Scientist: The target is peptide-methionine (R)-S-oxide reductase from *Pseudoalteromonas*, and the binder is a nanobody.
Target sequence: MKTCWTKHLTQEQKAVCEHGGTEYPHTGEYNNHFEKGVYACICCKLPLFDGDSKFKTGCGWPAFVKPFDNAVKYLVDETHGMKRTEVRCNKCDSHLGHVFDDGPTEEGTRYCINSICLSFDNYN
Starting nanobody: QVQLQESGGGLVQAGGSLRLSCTTSGLTFSDLDVSWFRQAPGEEREFVGAIDSEDGSTDYADSVKGRFTISRDNAKNTFYLQMNSLKTEDTAVYYCAAVDMNYDDVALSKIYWGQGTQVTVSS

A model of the two together, with the target as the first chain:
């Protein structure tokens, strides 16, 4: 993560986006937010997820079925003695969250994303 | 060793009621956020409702709001889905799903699924 992308962020946003923390569950602005529009990276404003890809879960973080093409990149995360796939913004390398194969849809993917790393724009 | 077991499904007439149970083991019951999903043949699993571990607040899909109620019994380590005024379109396999809300454990983001219980609503 390059500090030039995080210069405008609050310390709370940096703790997650720059340093790979996780926001407290059920507290995020977009956790219970379901509107048509685009969720973009808070750091660099790259469009990441279509609002139509968002689905309800009981997991306490925003969940999406899939990102826009080429919007994210993936890294192996072995923290806590488990192997998981970290999801980062493909443009600025900011930490977004993780992807799991336990989702409810046919695709089976659940992109579990920290709300604090997102901004939202309605369709015009 | 995490186990979720649904029960209480069956055949019921339209307008009737059923109560489903979800018994949990291998997780700390007080830390669980529990959701119910259902899957009709040829469809994807759809969200039915959820109950929050901290304040007990509930949320429901529009299609079931006012007819279904989620509750918990801490003494029995069991979550319930009370389904009233059942319609034929409620016919589905019902799943409970749990998220462990222990904030020191990566499993907080993991969903644990039960095996499902069939509910059939006849006209």
């Amino acid at each position: 993560m390059k500090t030039c992308w995080t210069k405008h962020l609050t310390q709370e946003q940096k703790a997650v986006c720059e340093h790979g923390g996780t926001e407290y569950p059920h507290t995020g602005e977009y956790n219970n937010h379901f509107e048509k529009g685009v969720y973009a990276c808070i750091c660099c404003k790259l469009p990441l997820f279509d609002g139509d890809s968002k689905f309800k879960t009981g997991c306490g973080w925003p969940a999406f079925v899939k990102p826009f093409d080429n919007a994210v990149k993936y890294l192996v995360d072995e923290t806590h003695g488990m192997k998981r796939t970290e999801v980062r913004c493909n443009k600025c390398d900011s930490h977004l969250g993780h992807v799991f194969d336990d989702g409810p849809t046919e695709e089976g993917t659940r992109y579990c994303i920290n709300s604090i790393c997102l901004s939202f724009d309605n369709y015009n | 060793q995490v186990q979720l077991q649904e029960s209480g499904g069956g055949l019921v007439q339209a307008g009737g009621s059923l109560r489903l149970s979800c018994t949990t083991s291998g997780l700390t019951f007080s830390d669980l956020d529990v959701s119910w999903f259902r899957q009709a043949p040829g469809e994807e699993r759809e969200f039915v409702g959820a109950i929050d571990s901290e304040d007990g607040s509930t949320d429901y899909a529009d299609s079931v709001k006012g007819r279904f109620t989620i509750s918990r019994d801490n003494a029995k380590n069991t979550f319930y889905l009370q389904m009233n005024s059942l319609k034929t379109e409620d016919t589905a396999v019902y799943y409970c799903a749990a998220v462990d809300m222990n904030y020191d454990d990566v499993a907080l983001s993991k969903i644990y699924w039960g095996q499902g219980t069939q509910v059939t609503v006849s006209s």
All effects discussed here come from computed structures, scored where the two proteins meet, and none is measured. The first step is D33→L, in CDR1, counting straight along the chain. What did D33 touch, and what happens?

Colleague: Nothing that can be named: the starting design isn't placed reliably on the target. With leucine, the design is inferior by the score, so D33 stays. The placement is still unreliable. Leucine gives up a charge and hydrogen-bonding ability, but no contacts show whether that matters.

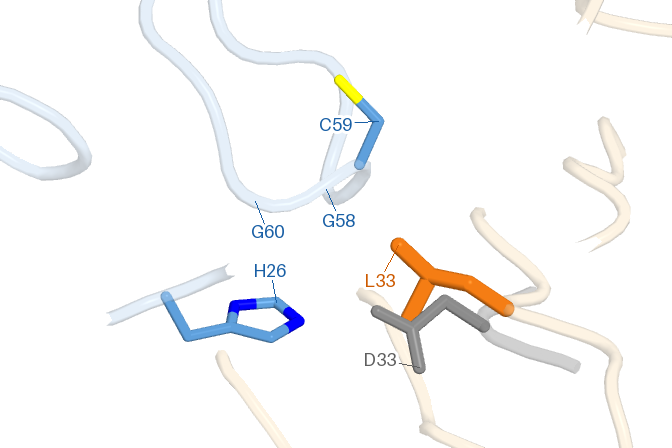
Close-up of D33→L, with the old side chain gray, the new one orange and the target's H26, G58, C59 and G60 blue. Dashes in these pictures mark polar contacts in a single prediction; a bond that most other predictions lack is treated as absent in the text.

Scientist: Next is E54→D/V106→P, one replacement in CDR2 and one in CDR3.

Colleague: Neither old residue has a dependable contact. The pair underperforms in silico and is dropped. E54→D keeps the charge on a shorter side chain, while V106→P stiffens the backbone. The predictions can't say which one hurts.

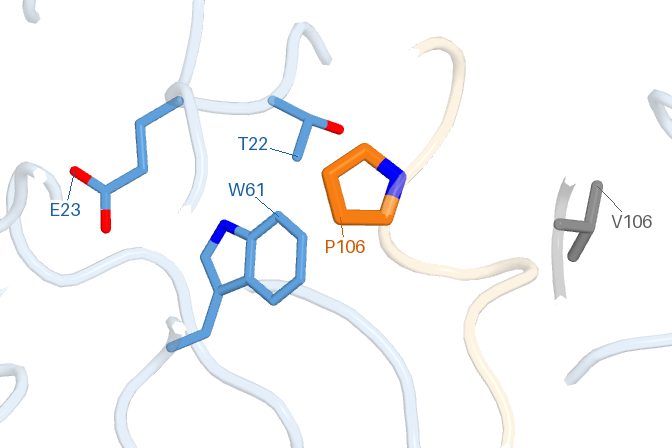
Close-up of V106→P, the old binder laid onto the new pose, with the target's T22, E23 and W61.

Scientist: And S35→Q, back in CDR1?

Colleague: S35 has no readable contact either. Computed binding goes down, and serine stays. Glutamine is much bulkier, so crowding is a possible cause, though no contact confirms it.

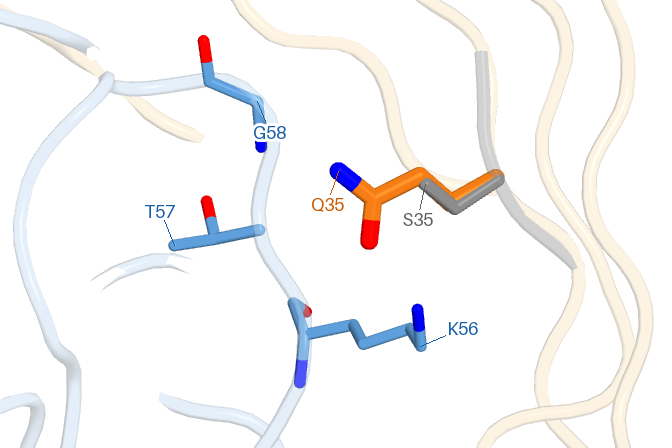
Close-up of S35→Q, the old binder laid onto the new pose, with the target's K56, T57 and G58.

Scientist: The fourth step is mild: I111→V, late in CDR3.

Colleague: I111 also starts without a trustworthy contact. The modelled interface deteriorates, so isoleucine remains. Valine is just as greasy but smaller, which hints that bulk counts here.

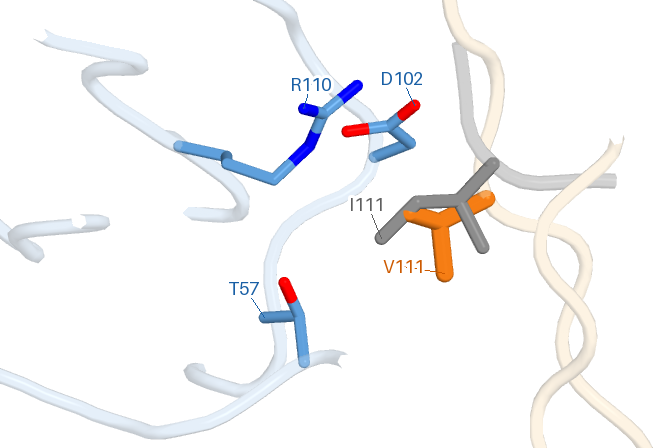
Close-up of I111→V, with the target's T57, D102 and R110.

Scientist: Same position, very different chemistry: I111→D?

Colleague: The old residue is the same, still with no contact to read. This version is inferior by the score too and isn't kept. Aspartate swaps a greasy side chain for a charged one, a plausible reason but not a visible one.

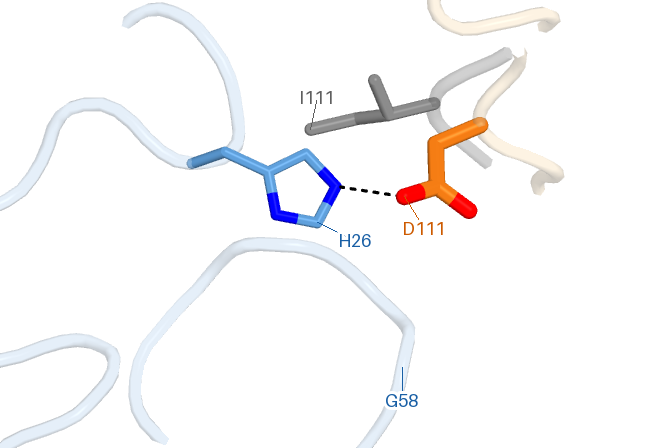
Close-up of I111→D, the old binder laid onto the new pose, with the target's H26 and G58.

Scientist: Then S35→P/Y103→W, in CDR1 and CDR3.

Colleague: Both old residues lack reliable contacts. The double replacement underperforms in silico, and the working design is still the starting one. Proline removes serine's hydroxyl and tryptophan enlarges an aromatic side chain, but their effects can't be separated.

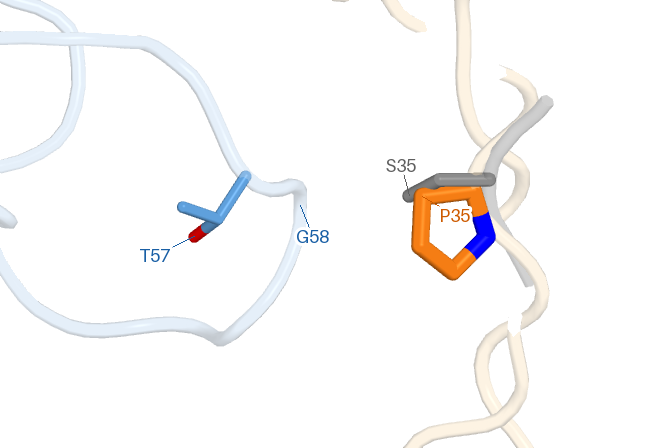
Close-up of S35→P, with the target's T57 and G58.

Scientist: Now two aspartates go at once, D52→I/D104→T, in CDR2 and CDR3.

Colleague: Neither aspartate has a contact that can be trusted. Computed binding goes up by a wide margin, and both replacements are carried forward. The nanobody now has a confident predicted placement: I52 rests against the target's H26 and T104 against its Y24. Uncharged side chains probably sit more easily beside those rings, but the credit belongs to the pair.

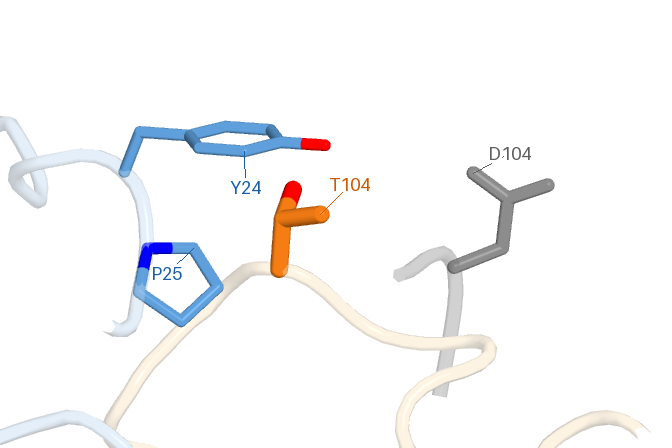
Close-up of D104→T, the old binder laid onto the new pose, with the target's Y24 and P25.

Scientist: With contacts to read, what about S109→Q in CDR3?

Colleague: S109 touches the target's W61, and its backbone hydrogen-bonds to R110. The score barely moves, so serine stays. Q109 keeps both contacts, reaches F100 and C112, and adds a hydrogen bond to R84. The longer side chain finds more partners, yet the contacts don't explain why that earns nothing.

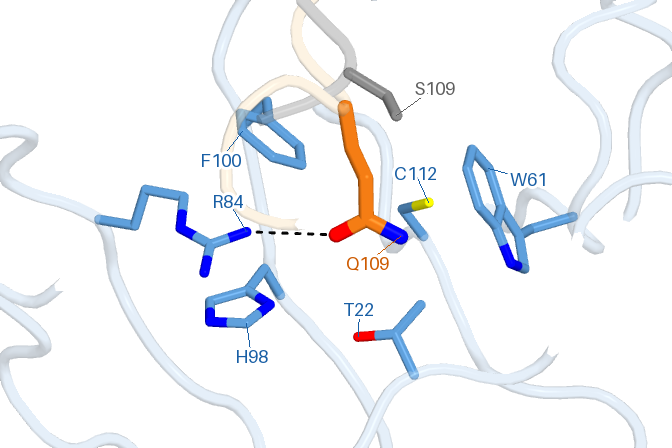
Close-up of S109→Q, with the target's T22, W61, R84, H98, F100 and C112.

Scientist: A triple follows: S35→P/A50→D/D59→Y.

Colleague: The side chain of S35 hydrogen-bonds to the backbone of the target's T57, A50 lies lightly against G58, and D59 forms a salt bridge with K56. The modelled interface deteriorates badly, and the confident placement is lost. All three are rejected. Losing the negative charge opposite K56 may contribute, but nothing here isolates it.

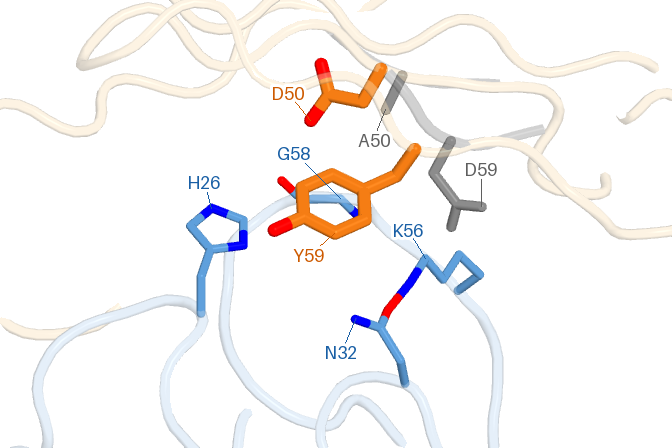
Close-up of D59→Y and A50→D, with the target's H26, N32, K56 and G58.

Scientist: And S35→T/L108→K?

Colleague: S35 holds the T57 backbone as before, while L108, in CDR3, lies against the target's H80, M82 and R84. The pair is far inferior by the score, no reliable contacts survive, and neither change is kept. Lysine brings a positive charge towards R84, a likely problem, though threonine could share the blame.

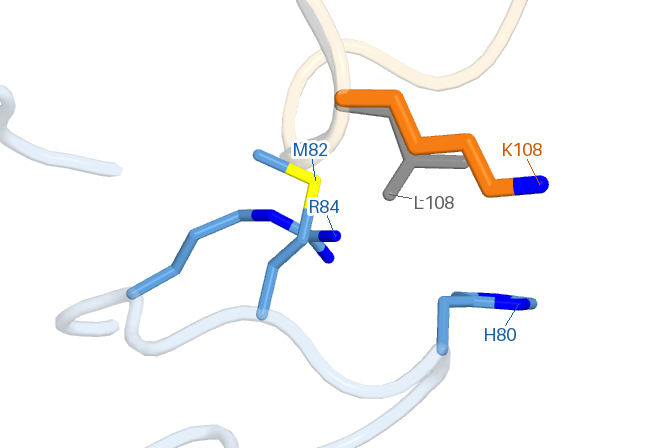
Close-up of L108→K, with the target's H80, M82 and R84.

Scientist: D59→Y returns, this time as D59→Y/T104→I.

Colleague: D59 still pairs with the target's K56, and T104 contacts Y24. The double replacement heavily underperforms in silico, again without a dependable placement, so the working design is unchanged. The lost salt bridge is a reasonable suspect, but D59→Y has yet to be tried alone.

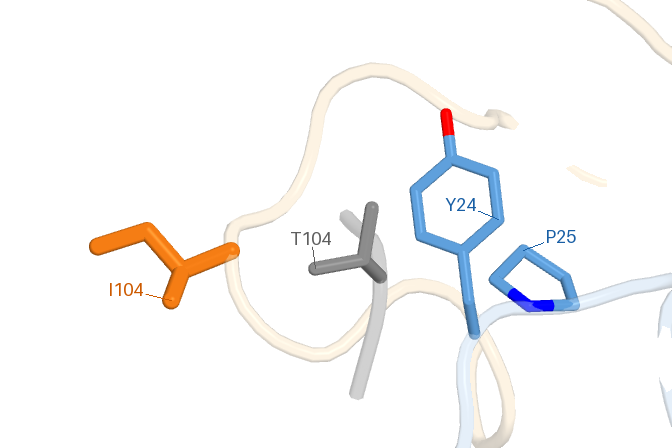
Close-up of T104→I, the variant laid onto the earlier design's pose, with the target's Y24 and P25.

Scientist: Position 108 again, now L108→F.

Colleague: L108 touches the target's H80, M82 and R84. Computed binding goes up strongly, and phenylalanine joins the working design. Oddly, F108 contacts only R84 in this model. An aromatic ring can sit well against arginine, but the shorter contact list doesn't account for so large a gain.

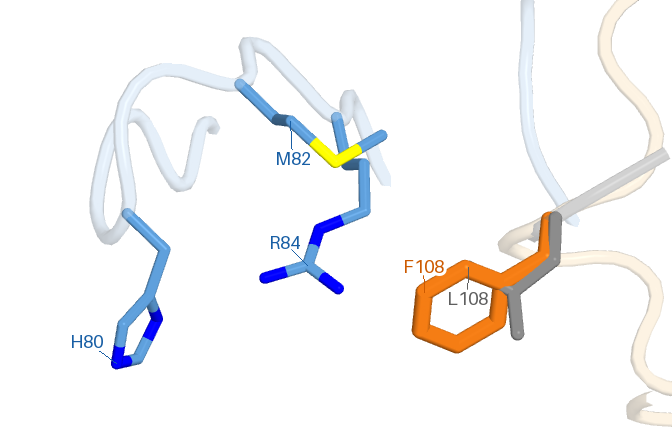
Close-up of L108→F, with the target's H80, M82 and R84.

Scientist: What does I111→R do, now that I111 has visible partners?

Colleague: I111 packs against the target's C59, D102 and R110, and its backbone hydrogen-bonds to D102. The modelled interface deteriorates sharply, so isoleucine stays. R111 gains hydrogen bonds to T57 and keeps the backbone bond, but it loses C59 and brings its positive charge close to R110. Losing greasy bulk is probably the cost, which also fits the valine and aspartate results.

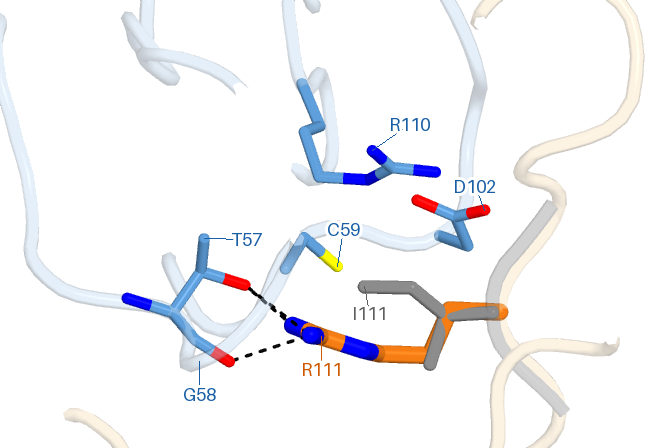
Close-up of I111→R, with the target's T57, G58, C59, D102 and R110.

Scientist: S109→G trims a side chain instead.

Colleague: S109 contacts the target's W61, alongside its backbone bond to R110. Glycine is inferior by the score and is discarded. The backbone bond survives, but position 109 no longer touches W61, and neither does the binder's V106. Glycine has no side chain to offer, which probably explains the loss; glutamine, which held its own, kept W61.

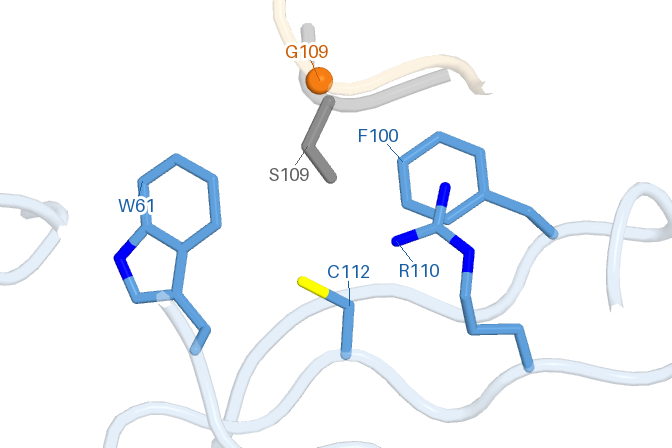
Close-up of S109→G, with the target's W61, F100, R110 and C112.

Scientist: Next, three together: D33→N/A107→V/K110→Y.

Colleague: D33 hydrogen-bonds to the target's H26, A107 touches H98, and K110 lies against F100. The trio outperforms the working design in silico, and all three are carried forward. N33 keeps the H26 bond, V107 moves to H80, and Y110 keeps F100 while its side chain hydrogen-bonds to the backbone of K83. That extra bond may help, but the gain belongs to the group.

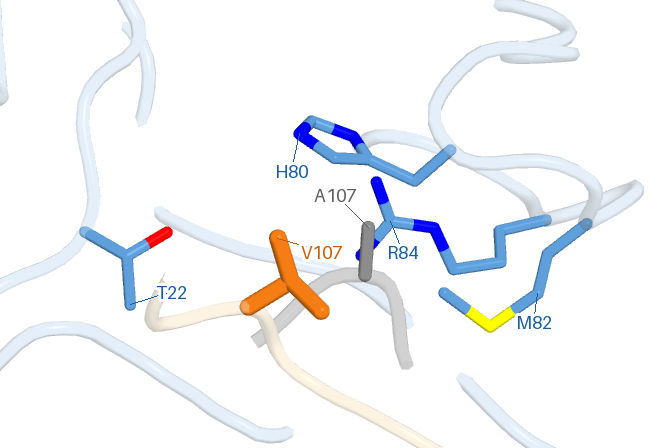
Close-up of A107→V, the old binder laid onto the new pose, with the target's T22, H80, M82 and R84.

Scientist: Another triple: E54→Y/D59→R/Y110→W.

Colleague: E54 hydrogen-bonds to and packs against the target's Y24, D59 pairs with K56, and Y110 holds F100 and the K83 backbone. Computed binding goes down steeply, the placement is lost, and nothing is kept. Arginine would set a positive charge against K56, a likely contributor among three suspects.

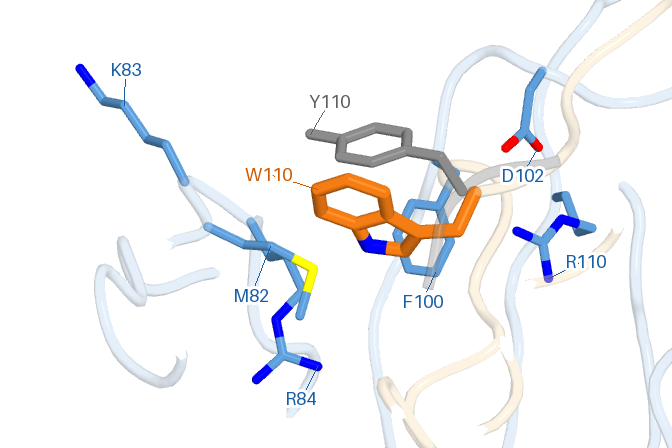
Close-up of Y110→W, the variant laid onto the earlier design's pose, with the target's M82, K83, R84, F100, D102 and R110.

Scientist: F108→Y adds only a hydroxyl. What is F108 touching now?

Colleague: Much more than when it was introduced: the target's T22, W61, G97, H98, F100, C112, I113 and N114, plus a backbone bond to R84. Tyrosine is far inferior by the score, so phenylalanine stays. Y108 gains a hydrogen bond to N114 but loses I113 and the R84 bond, while E54 and V106 also lose contacts. The polar hydroxyl probably suits this largely greasy spot poorly.

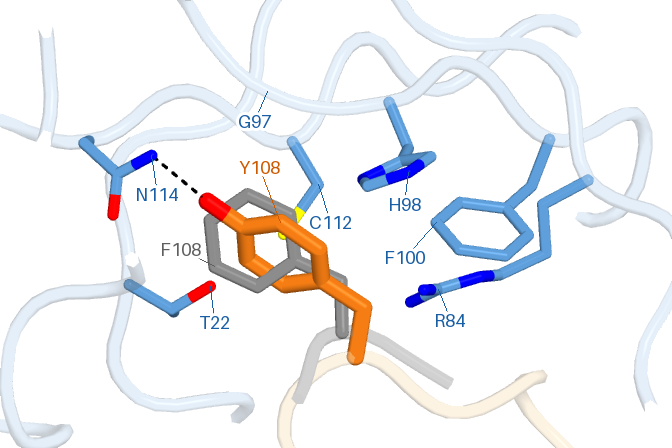
Close-up of F108→Y, with the target's T22, R84, G97, H98, F100, C112 and N114.

Scientist: The last step is V106→P/F108→L.

Colleague: V106 touches the target's T22, Y24, P25 and W61, and F108 has the broad contacts just described. The modelled interface is essentially unchanged, so the pair isn't adopted. P106 loses W61; L108 loses I113 and N114 but keeps the R84 backbone bond. Leucine is still greasy, which may be why so little changes.

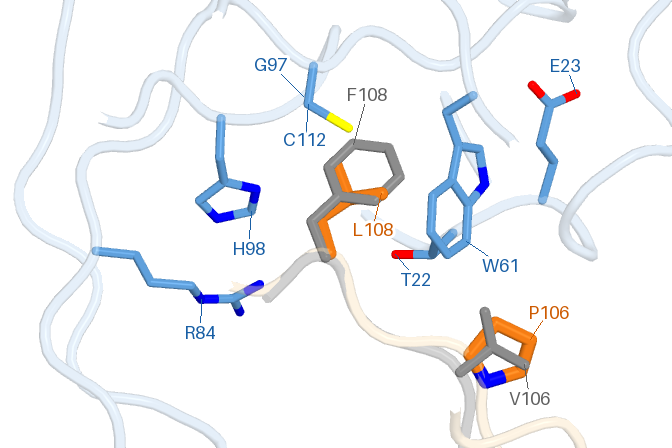
Close-up of F108→L and V106→P, with the target's T22, E23, W61, R84, G97, H98 and C112.

Scientist: Which design finishes best?

Colleague: The one set by D33→N/A107→V/K110→Y, which also carries D52→I, D104→T and L108→F. It is predicted to be far superior to the start.
Final nanobody: QVQLQESGGGLVQAGGSLRLSCTTSGLTFSDLNVSWFRQAPGEEREFVGAIISEDGSTDYADSVKGRFTISRDNAKNTFYLQMNSLKTEDTAVYYCAAVDMNYTDVVFSYIYWGQGTQVTVSS

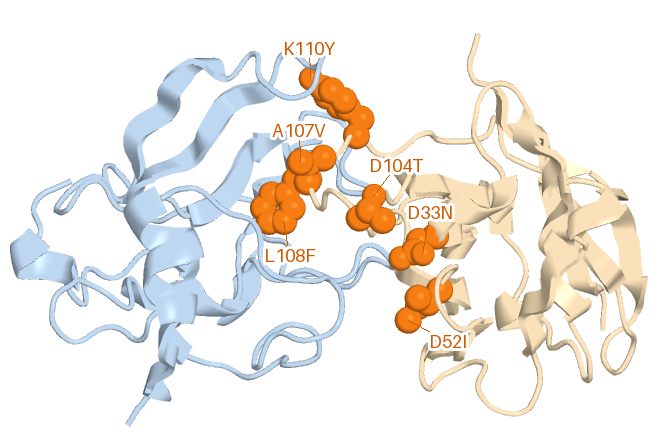
The whole final complex, target pale blue and binder pale orange, with the side chains that differ from the start as orange spheres.

Scientist: So what does this target want from a binder?

Colleague: The predictions favor a greasy, uncharged side chain at 108, among the target's W61, H98, F100 and C112. Phenylalanine is the safest choice; leucine trailed it once, then drew level alongside V106→P. Avoid tyrosine there, and probably lysine. Keep isoleucine at 111, since valine, aspartate and arginine all scored worse. At 109, keep a side chain that reaches W61.

Around the edge, polar groups matter. Position 33 should be able to hydrogen-bond to H26, as aspartate and asparagine do. Serine suits 35, where its side chain holds the T57 backbone. An acid at 59 answers K56, and one at 54 meets Y24, though both were only ever replaced in company. Isoleucine at 52 and threonine at 104 arrived together, as did valine at 107 and tyrosine at 110, so their separate worth is unknown. Above all, avoid placing positive charge near K56, R84 or R110.